# Antibody Fv variants against a macroglobulin domain-containing protein

Target, a macroglobulin domain-containing protein from candidate bacterial phyla: MGVGVALLMLAAVASAQDGFRVTHTADRSNPGQTRINGTVFNDNRLDAVDVYVTAEALDASGKTVARGIAFVSPSIASGRSASFSATVPTMPGATSYRARVSSFRFGAGLQSP

Starting antibody Fv: VH: QITLKESGPTLVKPTQTLTLTCTVSGFSLTKFPVHWIRQPPGKALEWLGVIMMAGTTYYNAAFMSRLTITKDNSKNQVVLTMNNMDPVDTATYYCARPLPGGLPLGYWGQGTLVTVSS VL: DIQMTQSPSSLSASVGDRVTITCKASQDIENAVAWYQQKPGKAPKLLIYDARILHTGVPDRFSGSGYGTDFTFTISSLQPEDIATYFCQQGDLKVSTFGQGTKLEIK

Co-folded model of the target and the binder:
């Protein structure tokens, strides 16, 4: 009796902004590129259209040292979610990551000319 | 091979409407936004606007009242329409696409010079 | 609105010289700066993004640095083919602002 279980789990981090919740994990297995995988939850009452996430690598002082942008979905219906994957350059001194919706508009009947 | 190519009239009279077409190849307009940028002769680059994957548009506030960007995904075409042209609008017009995963414009068309005669 | 102020507006240098161009943003833009090279009659060519990352295929004599509002572009040893106008750019998904350009000439 002595089987240890090694859990290799990517840390999940969540944020909330503009009626969206974003969860993500960082996969640092590739040299030079860090993959940020996650889910955008649309907690707004309206559909979200042309949804983008910006993922940022932060140093110990909280400064952004790299970023990557991902197109999430042409639409995310109210109360629904969509997954995303962003690639952020791996930078010396990066200690954490964050991801947030950086562009969207509300859908159907609200589109500007 | 990713390419963008601008086409349309090279001469426009003041007050007329300019229509330019950007024809793209090597990528889908459902997967990447396309930007329009112009450059008056000997002057700086001016960003005009962008059309996103599902058709959302954003415009430079200075041009917003007379600028429309549309697209046809099946034809691989992005269309710039600019009303009420003036001689100061004489410029080379470019369409451009960002790099994957970034904001920087890594792919540019060759540009088309549009002259607005006074 | 974010303004990008580029200096100098023109620059004359000899082959082999170290060339430095600066760009100042009117507000903190972190590292969201790109640098472009444009030769007469040609479209701009991306050289550097995120202030310091070289685009694929760009020679390593080109470099960039900065964070916040002050950014620097450097050619470590000027070559004859580097005659061009150089632009900085601050970019957002929805708004982009270019500097006014620096025309680089050979003495």
């Amino acid at each position: 009796m002595g089987v240890g279980v090694a859990l290799l789990m990517l840390a999940a981090v969540a944020s909330a902004q503009d009626g969206f919740r974003v969860t993500h994990t960082a996969d640092r297995s590739n040299p030079g590129q860090t993959r940020i995988n996650g889910t955008v939850f649309n907690d707004n009452r309206l559909d979200a259209v042309d949804v983008y996430v910006t993922a940022e690598a932060l140093d110990a002082s909280g400064k952004t040292v790299a970023r990557g942008i991902a197109f999430v979905s042409p639409s995310i219906a109210s109360g629904r979610s969509a997954s995303f994957s962003a690639t952020v350059p791996t930078m010396p001194g990066a200690t954490s990551y964050r991801a947030r919706v950086s562009s969207f508009r509300f859908g159907a009947g609200l589109q500007s000319p | 091979q990713i390419t963008l190519k601008e086409s349309g009239p090279t001469l426009v009279k003041p007050t007329q409407t300019l229509t330019l077409t950007c024809t793209v190849s090597g990528f889908s307009l459902t997967k990447f936004p396309v930007h329009w940028i112009r450059q008056p002769p000997g002057k700086a680059l001016e960003w005009l606007g962008v059309i996103m994957m599902a058709g959302t548009t954003y415009y430079n506030a200075a041009f917003m009242s007379r600028l429309t960007i549309t697209k046809d995904n099946s034809k691989n075409q992005v269309v710039l329409t600019m009303n009420n042209m003036d001689p100061v609008d004489t410029a080379t017009y470019y369409c451009a696409r960002p790099l994957p995963g970034g904001l920087p414009l890594g792919y540019w068309g060759q540009g088309t010079l549009v002259t607005v005669s006074s | 609105d974010i303004q990008m102020t580029q200096s100098p507006s023109s620059l004359s240098a000899s082959v082999g010289d170290r060339v430095t161009i600066t760009c100042k943003a009117s507000q903190d833009i972190e590292n969201a700066v790109a640098w472009y090279q444009q030769k007469p009659g040609k479209a701009p060519k991306l050289l550097i993004y995120d202030a310091r990352i070289l685009h694929t295929g760009v020679p390593d004599r080109f470099s960039g640095s900065g964070y916040g509002t002050d950014f620097t572009f450097t050619i470590s040893s000027l070559q004859p083919e580097d005659i061009a106008t150089y632009f900085c750019q601050q970019g957002d998904l929805k708004v982009s602002t270019f500097g006014q350009g620096t025309k680089l000439e050979i003495k």

The site spans target strands carrying Y52, R67, I69 and F71, and loops carrying D50, T64 and R105. CDR-H2 meets target D50 and Y52, CDR-H3 pairs with the backbone of target I69, and the light chain reaches target Y52, T64, R67 and P89. Numbering is sequential along each chain and follows no antibody scheme.

All structures and binding outcomes are computed by a model, not measured. Each round compares one substitution with the reference, the best design so far.

## CDR-L3 and CDR-H2 around target Y52

Round 1 changes L to N at light-chain position 93, where leucine rests against target Y52, I69 and S103. The variant scores below the reference. The model cannot place it reliably, so the loss of nonpolar contact is only a plausible cause.

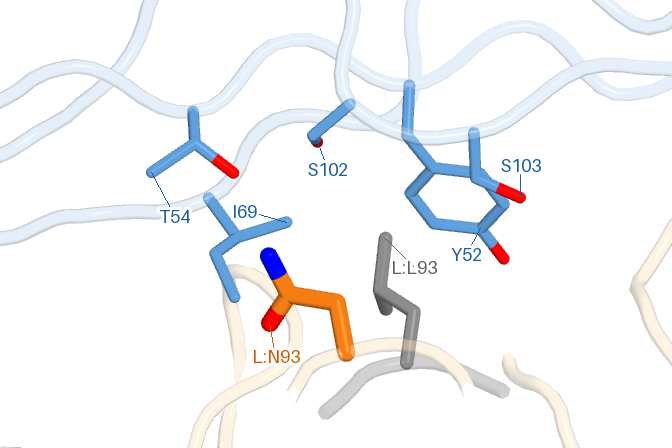
L to N at light-chain position 93, overlaid on the reference pose, with the old side chain gray, the new one orange, and target Y52, T54, I69, S102 and S103 blue. These views use one predicted model apiece and draw its polar contacts as dashes; a bond that most other predictions lack is treated as absent in the text.

Round 2 changes M to N at heavy-chain position 53. The methionine touches target Y52 and F71, and its backbone hydrogen-bonds to target D50. Predicted affinity increases sharply, and the variant becomes the reference. Asparagine keeps the backbone bond and the F71 contact while adding a hydrogen bond to target Y52, which suggests that a small polar group suits this spot. Elsewhere, light-chain D50 gains a salt bridge with target R67.

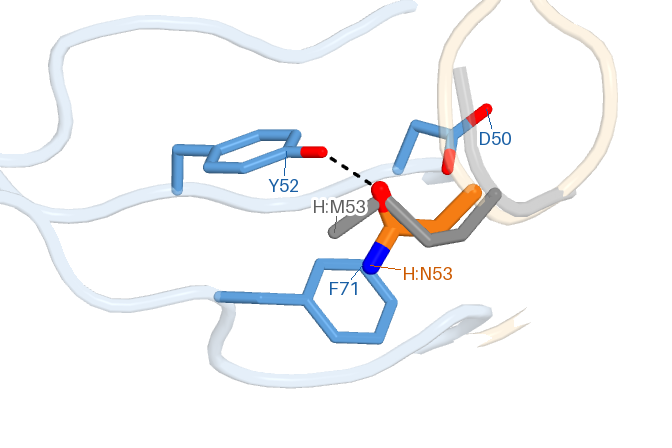
M to N at heavy-chain position 53, with target D50, Y52 and F71.

## CDR-L2 and CDR-H2

Round 3 tests I to V at light-chain position 53, which lies against target P89 and M91. The substitution is predicted to diminish binding. Valine, one carbon smaller, makes no lasting contact and probably falls short of this nonpolar patch. Light-chain E30 and N31 also lose their links to target R98 and T64, respectively.

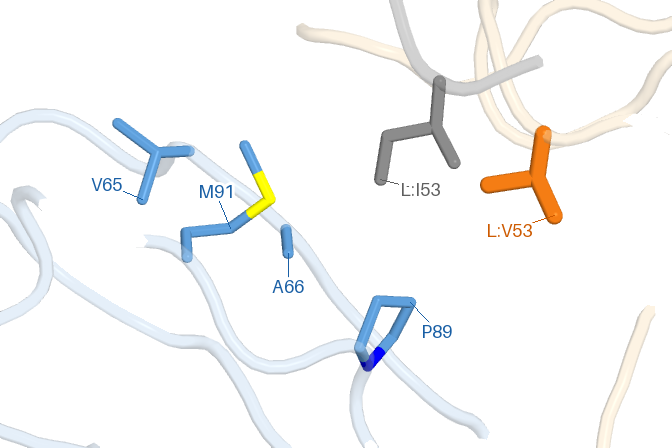
I to V at light-chain position 53, with target V65, A66, P89 and M91.

Round 4 tests M to I at heavy-chain position 52, which contacts target D50 and Y52. Predicted affinity is essentially unchanged, and the reference stays. Isoleucine touches the same residues, so either aliphatic side chain appears to serve.

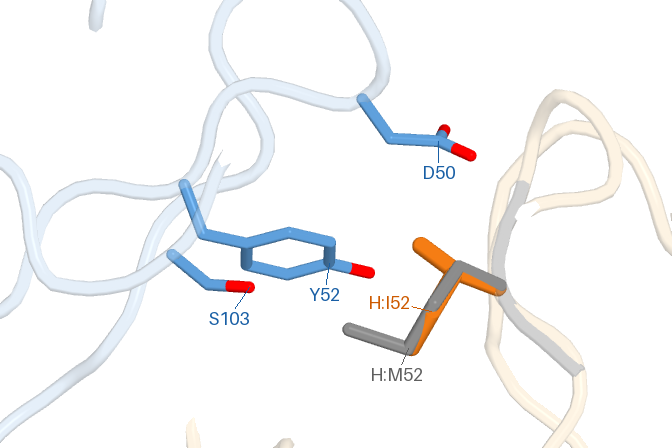
M to I at heavy-chain position 52, with target D50, Y52 and S103.

Round 5 changes D to W at light-chain position 50, where aspartate forms a salt bridge with target R67 and hydrogen-bonds to its backbone. The variant is expected to be a weaker binder. Tryptophan retains the hydrogen bond and leans on target R67 and I69, but this apparently does not repay the lost charge pair. The salt bridge from light-chain E30 to target R98 also disappears.

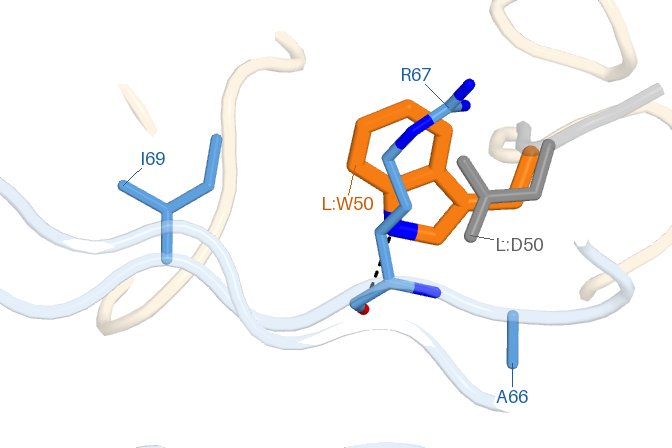
D to W at light-chain position 50, with target A66, R67 and I69.

Round 6 changes N to R at heavy-chain position 53, which hydrogen-bonds to target D50 and Y52 and touches F71. The variant scores far below the reference. No dependable binding geometry emerges; arginine may be too long for the space beside the two aromatic rings.

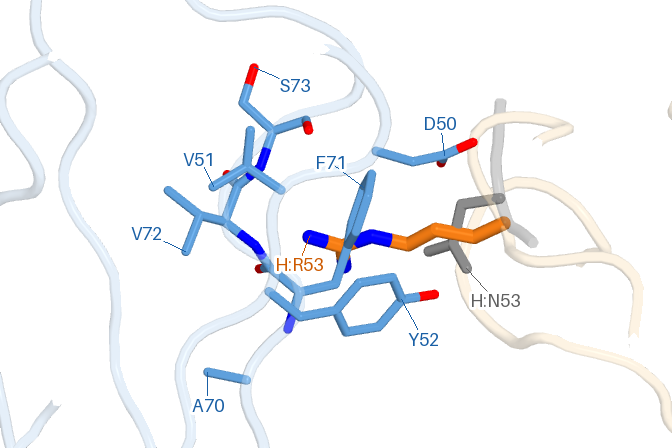
N to R at heavy-chain position 53, overlaid on the reference pose, near target D50, Y52 and F71.

## CDR-L3

Round 7 changes G to E at light-chain position 91, where glycine has no consistent contact with the target. The substitution is predicted to boost binding and is carried forward. Glutamate forms a salt bridge with target R67, which likely outweighs two losses: the hydrogen bond from light-chain D50 to that arginine's backbone, and the contact of light-chain L93 with target I69.

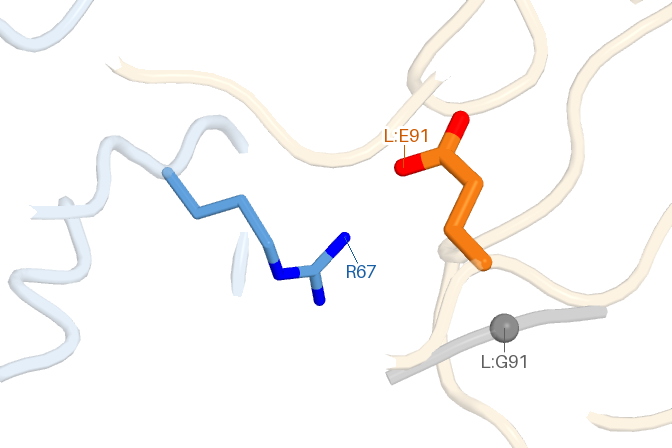
G to E at light-chain position 91, with target R67.

Round 8 tests L to K at light-chain position 93, now in contact with target Y52 and S103. By the model, the variant is much less likely to bind. Its placement is uncertain, but as with asparagine, a polar end group seems a poor replacement for leucine's nonpolar surface.

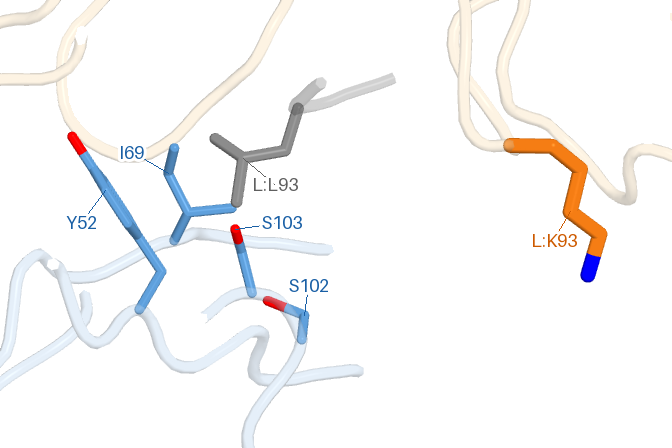
L to K at light-chain position 93, overlaid on the reference pose, with target Y52, I69, S102 and S103.

## CDR-H2 around target D50

Round 9 changes T to K at heavy-chain position 56. Threonine sits against target D50 and R105 and hydrogen-bonds to both, with a further bond from its backbone to D50. Predicted affinity decreases steeply. The model settles on no reliable complex. Lysine probably cannot reproduce these short-range bonds, and its charge may repel target R105.

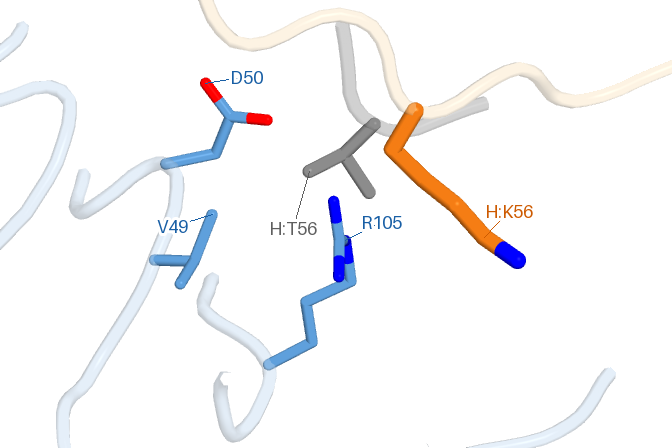
T to K at heavy-chain position 56, with target V49, D50 and R105.

Round 10 repeats N to R at heavy-chain position 53, now with light-chain E91 present. The asparagine still engages target D50, Y52 and F71. The variant again scores far below the reference and cannot be placed with confidence, suggesting that the added light-chain salt bridge does not offset a poor fit here.

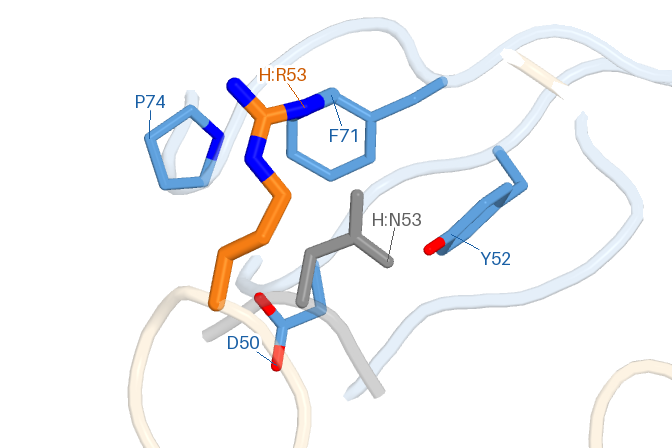
N to R at heavy-chain position 53, with target D50, Y52, F71 and P74.

Round 11 tests M to H at heavy-chain position 52, where methionine lies against target D50 and Y52. The substitution is predicted to diminish binding. Histidine keeps both contacts and adds a hydrogen bond to Y52, so the local contacts do not explain the result. The cost may lie across the interface, where light-chain E30 loses its salt bridges to target R67 and R98, and light-chain N31 its hydrogen bond to target R67.

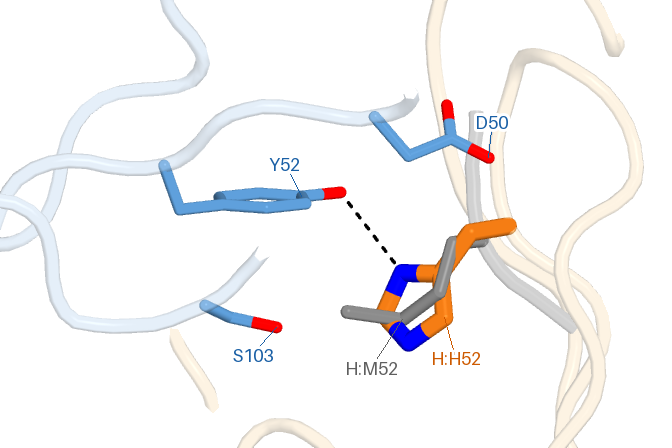
M to H at heavy-chain position 52, with target D50, Y52 and S103.

## CDR-H3 along target R67 and I69

Round 12 changes G to V at heavy-chain position 102, where glycine only grazes target I69. The variant scores above the reference and replaces it. Valine brushes target R67 and I69, too lightly to explain the gain clearly. One possibility is that a residue less flexible than glycine steadies the loop.

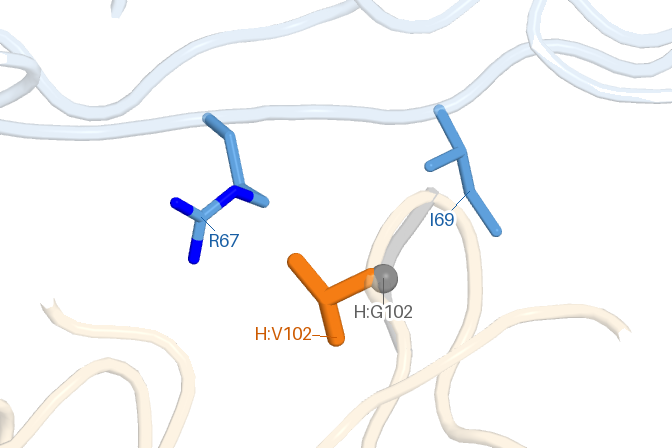
G to V at heavy-chain position 102, with target R67 and I69.

Round 13 changes V to Q at heavy-chain position 102, replacing that marginal contact with target R67 and I69. The variant scores about level with the reference, so valine stays. Glutamine hydrogen-bonds to the backbone of target R67, and light-chain N31 and Y67 gain contact with target T64. The tie fits the idea that having a side chain here matters more than its polarity.

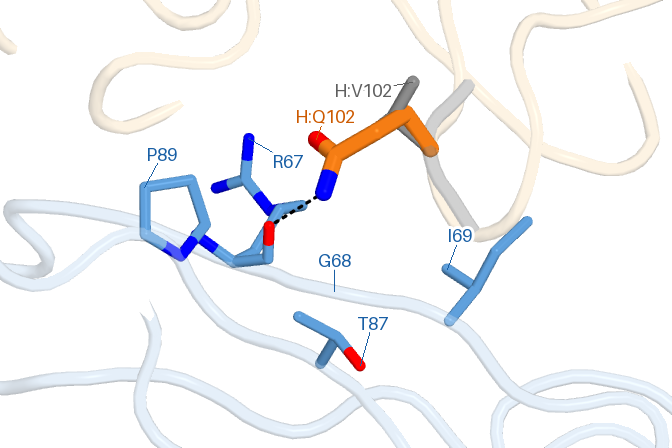
V to Q at heavy-chain position 102, with target R67, G68, I69, T87 and P89.

## CDR-H2 and CDR-L3 at the target's aromatic residues

Round 14 tests N to W at heavy-chain position 53, where asparagine hydrogen-bonds to target D50 and Y52 and rests on Y52 and F71. The variant is expected to be a much weaker binder. Tryptophan touches both aromatic residues but makes neither hydrogen bond. Together with methionine and arginine, it points to a preference for a compact polar side chain.

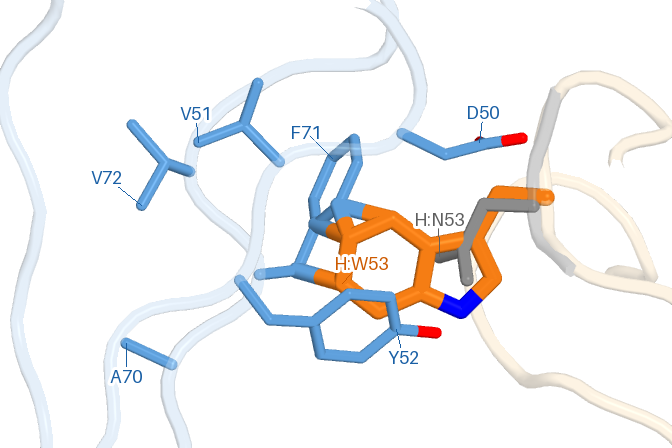
N to W at heavy-chain position 53, near target D50, Y52 and F71.

Round 15 changes A to R at heavy-chain position 54. Alanine touches target P74 and bonds to target D50 through its backbone. Predicted affinity decreases. Arginine trades these interactions for a salt bridge with target D50 and contact with F71. Heavy-chain M52 and N53 both lose their hold on target D50, and N53 also leaves target F71, so the new charge pair appears to come at the expense of the loop's fit.

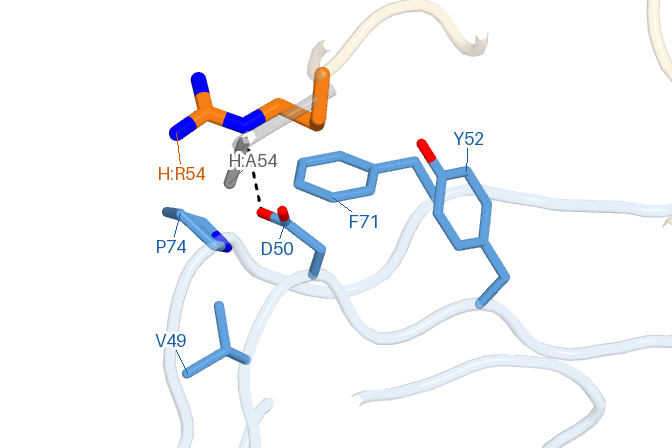
A to R at heavy-chain position 54, with target V49, D50, Y52, F71 and P74.

Round 16 repeats L to N at light-chain position 93, where leucine now contacts target Y52 and S102. The variant scores far below the reference. Asparagine holds no stable contact and the antibody shifts on the target, suggesting that leucine helps to fix its orientation.

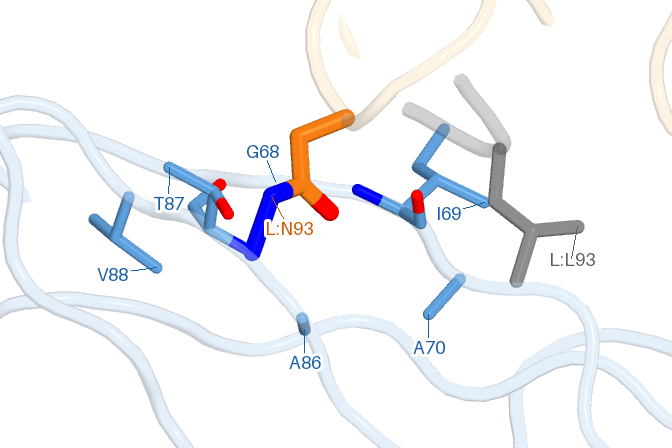
L to N at light-chain position 93, with the reference overlaid on the new pose, near target G68, I69, A70 and T87.

## The interface as a whole

The best design comes from round 12 and scores far above the start, with a confidently modelled interface. It carries M to N at heavy-chain position 53, G to E at light-chain position 91 and G to V at heavy-chain position 102.

Final antibody Fv: VH: QITLKESGPTLVKPTQTLTLTCTVSGFSLTKFPVHWIRQPPGKALEWLGVIMNAGTTYYNAAFMSRLTITKDNSKNQVVLTMNNMDPVDTATYYCARPLPGVLPLGYWGQGTLVTVSS VL: DIQMTQSPSSLSASVGDRVTITCKASQDIENAVAWYQQKPGKAPKLLIYDARILHTGVPDRFSGSGYGTDFTFTISSLQPEDIATYFCQQEDLKVSTFGQGTKLEIK

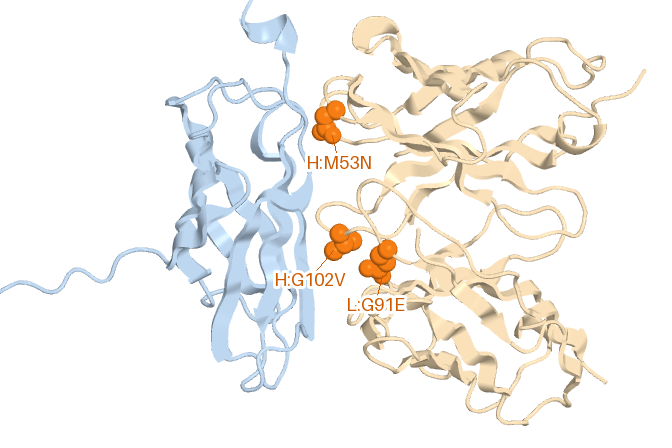
The final complex, with the target pale blue, the antibody pale orange and the side chains that differ from the start as orange spheres.

The predictions favor a compact CDR-H2 whose backbone, at heavy-chain positions 53 to 56, hydrogen-bonds to target D50. In that loop they prefer asparagine at 53 beside target Y52 and F71, alanine at 54, and threonine at 56 against target D50 and R105. Methionine and isoleucine serve about equally at heavy-chain position 52. In CDR-H3, heavy-chain G101 and L103 hold target I69, while position 102 does better with valine or glutamine than with glycine.

On the light chain, the model favors acidic residues at 50 and 91, which join E30 around target R67. It also favors nonpolar contacts from isoleucine at 53 to target P89 and from leucine at 93 to target Y52.

The predictions argue against long or bulky residues at heavy-chain positions 53, 54 and 56, and against histidine at 52. On the light chain they disfavor tryptophan at 50, a shorter side chain at 53, and polar or charged residues at 93. An added hydrogen bond or salt bridge is not expected to help reliably when it displaces established contacts.